Side-chain edits in a minibinder for a phage tail assembly chaperone

The starting design is a 94-residue minibinder that rests its first and third helices against a mostly helical patch of its target, the phage tail assembly chaperone protein (E, or 41 or 14) from the Pseudomonas aeruginosa group. Every structure and every effect on binding described here comes from computation, not experiment.

Target sequence: MADKPHVTLKHPFNTAAGQKVARLEFRRLTVKDLRAANEQASGNAAIEELVLMSRAAGLVLEDLDAMDIADYKSAQEQFRLLSD

Starting design: DDDLPGETEAERIARHARKANAHAKRLISMTDRFVEQLENGDPIDPDEVEEYREIADAFRDHLSHIPGAPDSLWAFTMYRIVQETLEPLAEALN

Predicted structure:
């Protein structure tokens, strides 16, 4: 498997659909993603960021509710470092 | 960027956030237009490219007043899109 930008979670979690997630792989975000996140968040910057993370990782917004905050911070860092 | 009299820190951050958001919307619109122009082989106006750079700089400046915002996925993605659009724009103007 080719090495995509990714993070291995210290605290695996279950998605809303019940799928266990121990690793996140990131895709590149586009103008379409920025527009969608802005519209969904309706001016709430924190929600806008969560929407972007969910889109980059192939998750839905509510999946992130179960994610450990330290893992979320690691995901942000790895997205920036590995996706450039 | 001048502070406003009587403005709280929260109000100042909100003001910069609104301006950053307005600039981001302009950058997105201009990006879409430039991409279409490049795909069609249409002429590129150097003044519009310079305006694009200025708007990107203003966006970055407003973000610098918002704690944590320069490190956000939003900021990173916007910066990357602008830089990736500027590369072919520069080639087209060469």
């Amino acid at each position: 498997m080719a090495d995509k930008p990714h993070v291995t979670l210290k605290h695996p979690f279950n998605t809303a659909a019940g799928q266990k997630v121990a690793r996140l792989e990131f895709r590149r975000l586009t103008v379409k993603d920025l527009r969608a996140a802005n519209e969904q968040a309706s001016g709430n910057a924190a929600i806008e960021e969560l929407v972007l993370m969910s889109r980059a990782a192939g998750l839905v917004l509510e999946d992130l509710d179960a994610m450990d905050i330290a893992d979320y911070k690691s995901a942000q860092e790895q997205f920036r470092l590995l996706s450039d | 960027d001048d502070d406003l009299p009587g403005e709280t820190e929260a109000e100042r951050i909100a003001r910069h956030a609104r301006k950053a958001n307005a600039h981001a919307k302009r950058l997105i619109s201009m990006t879409d237009r430039f991409v279409e122009q490049l795909e069609n082989g249409d002429p590129i106006d150097p003044d519009e490219v310079e305006e694009y750079r200025e708007i990107a700089d203003a966006f970055r400046d407003h973000l610098s007043h918002i704690p944590g915002a320069p490190d956000s996925l939003w900021a990173f993605t916007m910066y990357r899109i602008v830089q990736e659009t500027l590369e072919p724009l520069a080639e087209a103007l060469n």

On the binder's first helix, I28 and T31 lie against target V31, with I28 also reaching L34. Binder N21 hydrogen-bonds to target N38, and binder D32 forms a salt bridge with target R35. On the third helix, L73, W74 and F76 cover a patch that includes target E49, L52, M53 and F79. Binder T77, M78 and I81 meet the target's stretch from L29 to L34, while binder R80 and E84 sit by target R28. Both chains have an arginine at position 80.

1. What happens when R80A shortens the arginine on the binder's third helix? The variant is predicted to bind much more weakly. Binder R80 lies against target R28, despite their shared positive charge, and hydrogen-bonds to the backbone of target L29. With alanine, the binder can no longer be placed reliably. The hydrogen bond and packing probably outweigh any repulsion, which binder E84 may soften.

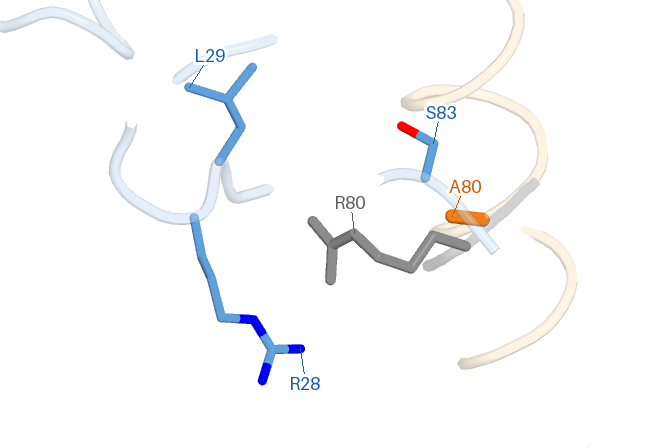
R80A is shown with the old side chain in gray, the new one in orange, and target R28, L29 and S83 in blue. Here and below, any dashes link polar atoms that lie close in one sampled model; the discussion ignores those that don't recur across predictions.

2. How does F76Q, which trades an aromatic ring for an amide on the same helix, fare? Predicted affinity is far lower. Binder F76 rests on target F79 and R80, and the glutamine variant has no dependable modelled arrangement. A broad, flat ring probably suits these aromatic and arginine neighbours better than a flexible polar group does.

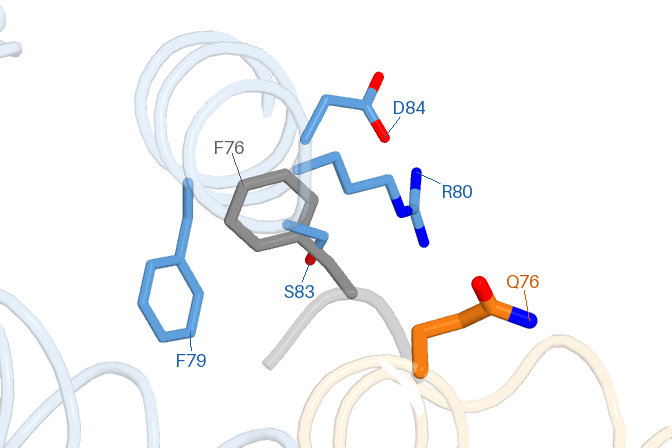
F76Q is shown beside target F79, R80, S83 and D84.

3. And L73Y, near the start of that helix? This edit is predicted to be very harmful. Binder L73 nestles among target L52, M53, Q76 and F79, while its backbone hydrogen-bonds to target E49. No convincing complex emerges with tyrosine, whose rigid ring and hydroxyl may be hard to fit into this largely nonpolar space.

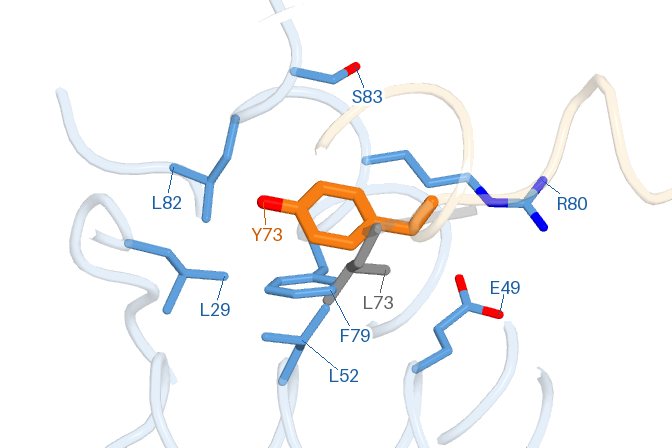
L73Y appears among target residues including E49, L52 and F79.

4. What does R80Y do, with an aromatic ring in place of the binder's arginine? Predicted binding is much weaker, and the starting design remains the best so far. The variant's position on the target is uncertain. Tyrosine is large and can donate a hydrogen bond, but it presumably lacks the shape to lie along target R28 and reach the L29 backbone as arginine does.

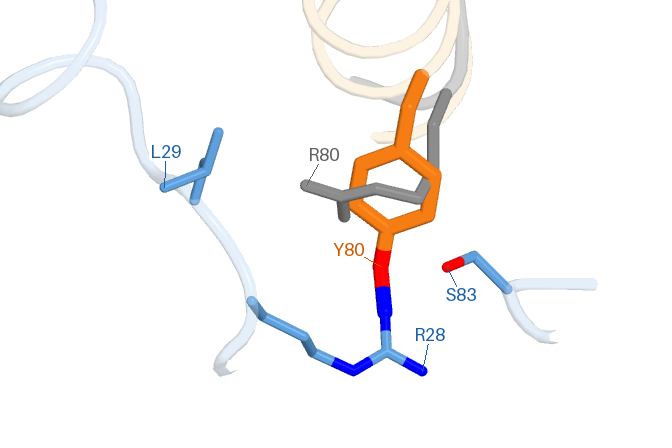
R80Y is drawn with target R28, L29 and S83.

5. What comes of D32E, which lengthens an acidic side chain on the first helix by one carbon? The variant is predicted to bind much more tightly. Glutamate keeps the salt bridge to target R35 and adds packing against both V31 and R35. Nearby, binder K25 now touches and hydrogen-bonds to target N38, and binder I28 reaches target R35, although binder S72 loses its packing on target E49. The added reach seems to seat this helix more snugly. D32E is carried forward.

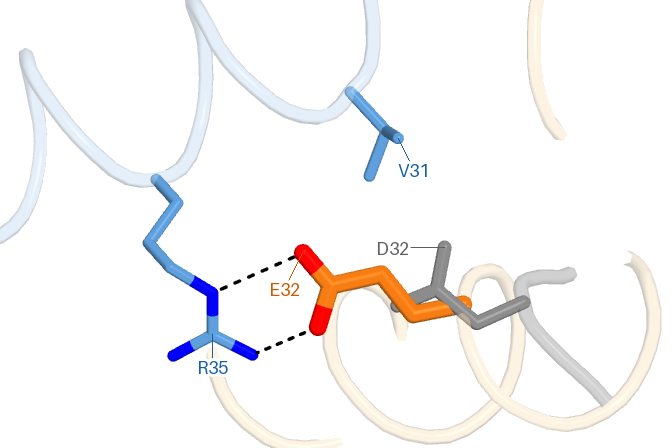
D32E is shown next to target V31 and R35.

6. A turn further along, how does the longer, polar side chain of V35Q compare? Predicted affinity is higher. Valine has no consistent contact with the target, and glutamine only grazes target V31. Elsewhere, binder W74 gains packing on target L34 and a hydrogen bond to its backbone. Binder K25 and I28 lose packing on target N38 and L34, respectively, and binder S29 loses a hydrogen bond to target R35. These mixed shifts do not clearly explain the gain. The best design so far now carries D32E+V35Q.

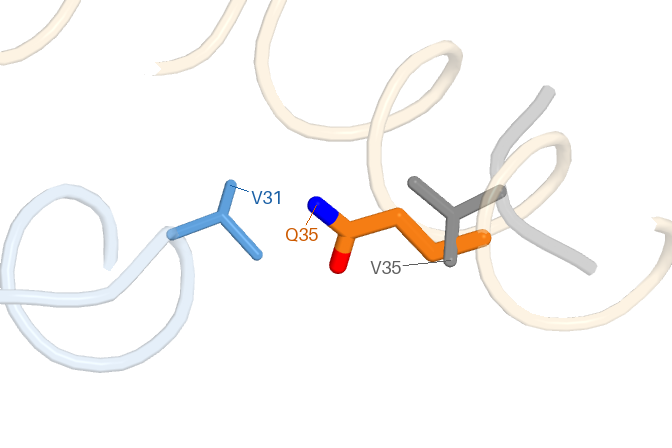
V35Q is drawn with target V31.

7. What if M78E puts a negative charge on the third helix? Predicted binding is far weaker. Binder M78 leans on target L34, and with glutamate there the complex cannot be modelled with confidence. A likely reason is that a carboxylate beside a leucine gives up contact with water and gets no polar partner in return.

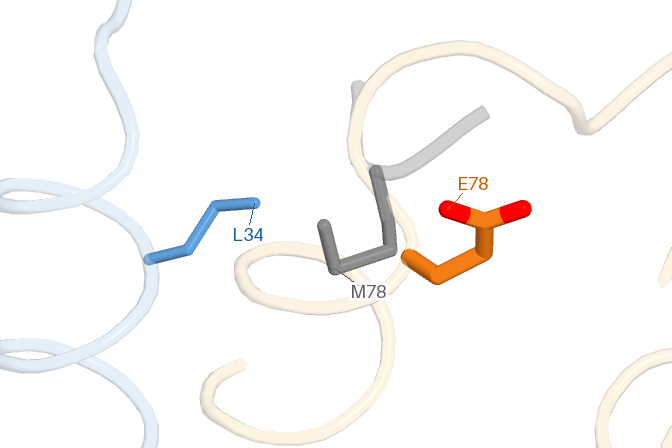
M78E, laid onto the earlier design's pose, is shown beside target L34.

8. How does the small, branched, polar side chain of R80T do? The variant is predicted to bind more weakly than the best design so far. Threonine just brushes target R28 and lacks the hydrogen bond to the L29 backbone. Binder W74 also loses its contacts with target L34, and extra packing by binder I28 and E32 apparently does not compensate. As with alanine and tyrosine, the loss suggests that arginine's reach and hydrogen bond matter.

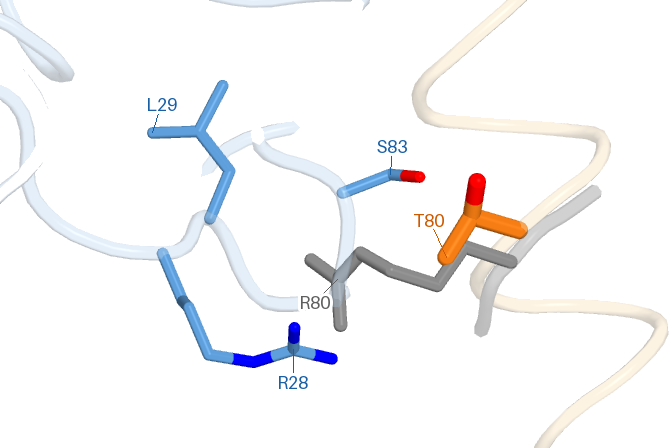
R80T appears with target R28, L29 and S83.

9. What follows when W74M swaps a large ring system for a flexible chain? The edit is predicted to be helpful. Methionine still lies against target L34, E48 and L52 and keeps the backbone hydrogen bond to E49. It gives up tryptophan's contact with target N38 and its hydrogen bonds to L34 and E48. In exchange, binder I28 gains packing on target L34 and N38, and binder E32 on target R35, so the slimmer residue may let the first helix settle closer. The best design so far becomes D32E+V35Q+W74M.

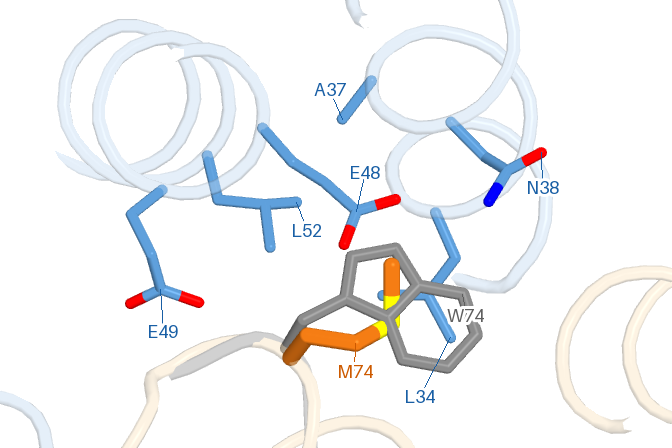
W74M is shown among target L34, A37, N38, E48, E49 and L52.

10. What about methionine next door, in L73M? Predicted affinity is essentially unchanged, and leucine stays. Both side chains meet target L52, M53 and F79, and the backbone hydrogen bond to E49 persists. Binder F76 picks up a contact with target S83, to no clear benefit. Taken with L73Y, this suggests a site that suits nonaromatic, nonpolar chains of about leucine's size.

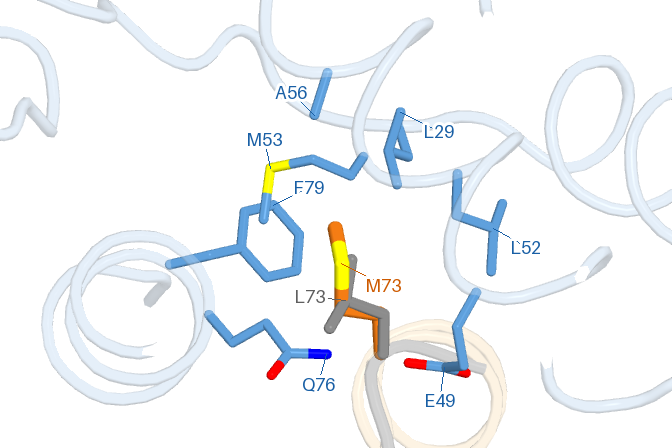
L73M is drawn with target residues including E49, L52, M53 and F79.

11. What is the effect of M78G, which removes a side chain altogether? The variant is predicted to bind far more weakly. Nothing remains at this position to cover target L34, and no trustworthy placement is found. Glycine may also loosen the helix, but the simplest reading of both M78G and M78E is that this leucine needs a nonpolar partner.

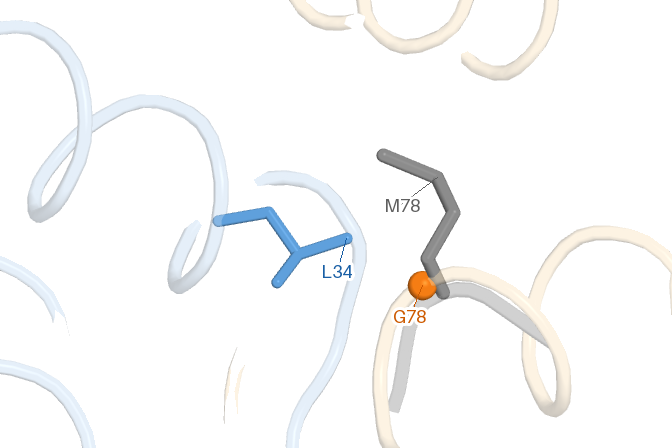
M78G is shown with target L34.

12. How does trimming one carbon with I81V affect the design? The edit is predicted to be harmless, but it offers no advantage and is not kept. Binder I81 touches target T30, V31 and L34, whereas valine reaches only L34. That remaining nonpolar contact appears to be enough.

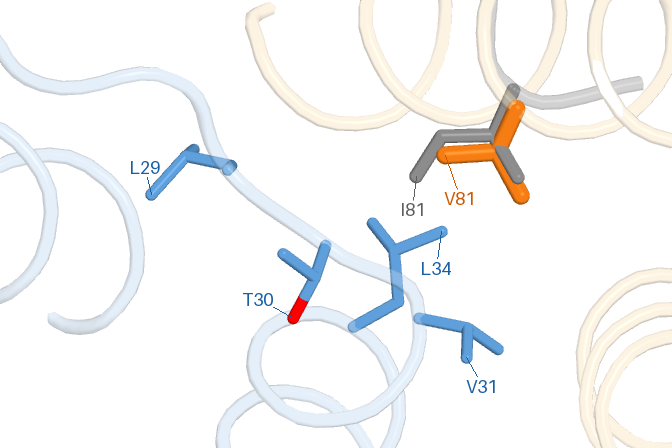
I81V appears beside target L29, T30, V31 and L34.

13. Back on the first helix, what does K25Y bring? Predicted binding is about as strong as before, so lysine remains. Its hydrogen bond to target N38 gives way to glancing contacts between tyrosine and target R35 and N38. That bond probably contributes little, as is common when water can satisfy the same groups.

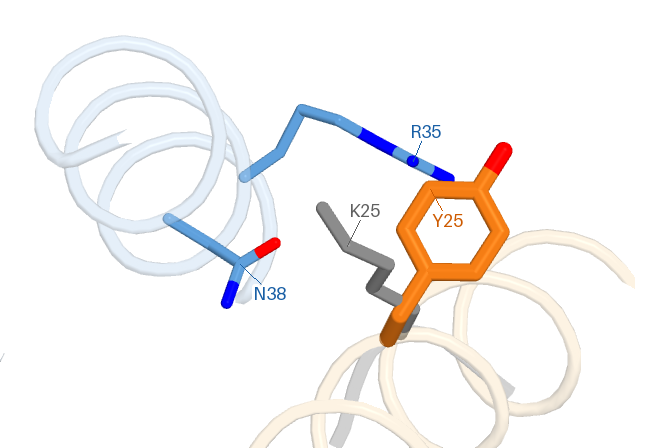
K25Y is drawn with target R35 and N38.

14. How does the third helix respond to the large aromatic side chain of I81W? Predicted affinity is much lower. Isoleucine fits against target T30, V31 and L34, but with tryptophan the binder has no well-defined seat in the model. The rings are probably too bulky for this space and push the partners apart.

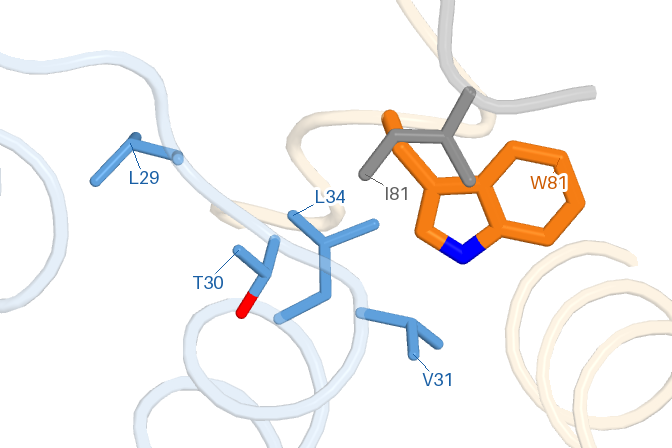
I81W, laid onto the earlier design's pose, is shown with target L29, T30, V31 and L34.

15. What happens when E32I replaces the first helix's glutamate with a hydrocarbon? Predicted affinity hardly moves, and glutamate is retained. Isoleucine cannot form the salt bridge, but it still presses against target V31 and R35, and binder K25 gains packing on target N38. Glutamate and isoleucine share contacts that aspartate lacks, which suggests that the benefit of D32E owes more to packing than to charge.

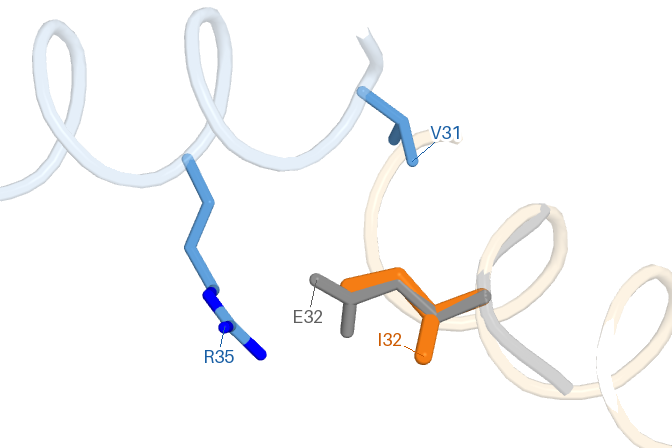
E32I is shown next to target V31 and R35.

16. And with glycine on the third helix, in I81G? Predicted binding is weaker. Glycine keeps none of isoleucine's contacts with target T30, V31 and L34. Binder M74 also loses its packing on target L34 and E48, and binder I28 on target N38, though binder F76 gains a contact with target S83. A medium-sized side chain at position 81 seems to support the surrounding interface as well as make its own contacts.

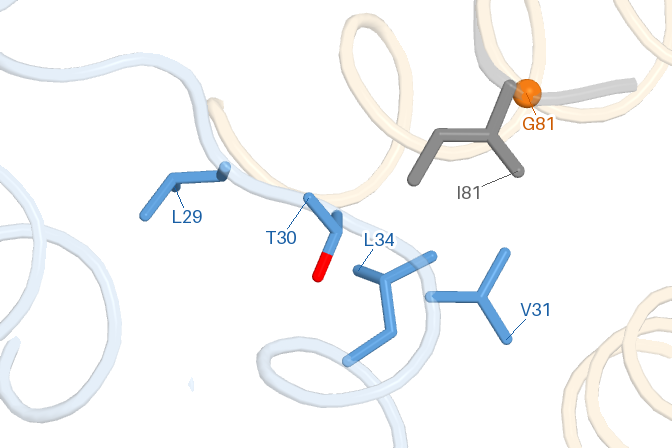
I81G is drawn with target L29, T30, V31 and L34.

17. What does Q35M do, exchanging an amide for a nonpolar chain of similar length? The edit is predicted to be neutral, and glutamine stays. Both residues only skim target V31. The amide therefore seems dispensable, and any advantage over valine may come from length or from the greater ease with which these side chains fit a helix.

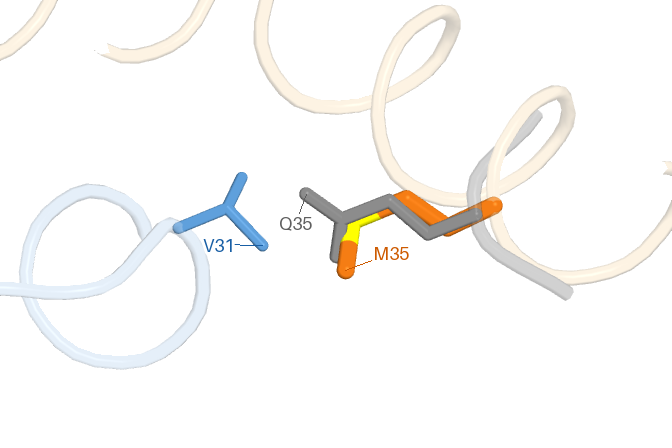
Q35M appears beside target V31.

The best design overall carries D32E+V35Q+W74M. It is predicted to bind much more tightly than the starting design, and its interface is modelled with confidence.

Final design: DDDLPGETEAERIARHARKANAHAKRLISMTERFQEQLENGDPIDPDEVEEYREIADAFRDHLSHIPGAPDSLMAFTMYRIVQETLEPLAEALN

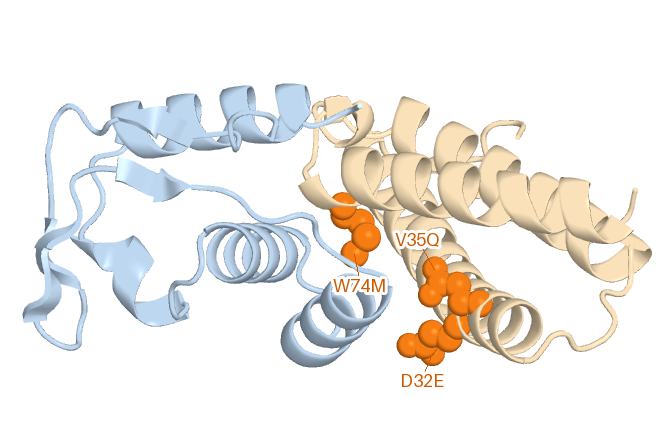
The whole final complex is shown with the target in pale blue, the binder in pale orange, and the side chains that differ from the start as orange spheres.

So what does this target want from a binder? The predictions favor a third helix with a well-fitted nonpolar face. That means leucine or methionine at 73 against target L52, M53 and F79, and phenylalanine at 76 against target R80. Around target L34, they favor methionine over tryptophan at binder position 74, methionine at 78, and isoleucine or valine at 81. At binder position 80 they favor arginine, which reaches the backbone of target L29 even with a like charge next to it.

On the first helix, the predictions favor a side chain at 32 that lies against target V31 and R35, whether glutamate or isoleucine, and glutamine or methionine at 35. Position 25 accepts either lysine or tyrosine. The choices they count against lie mostly on the binder's third helix: bulky rings at 73 or 81, glutamine at 76, glutamate at 78, glycine at 78 or 81, and every replacement tried for R80.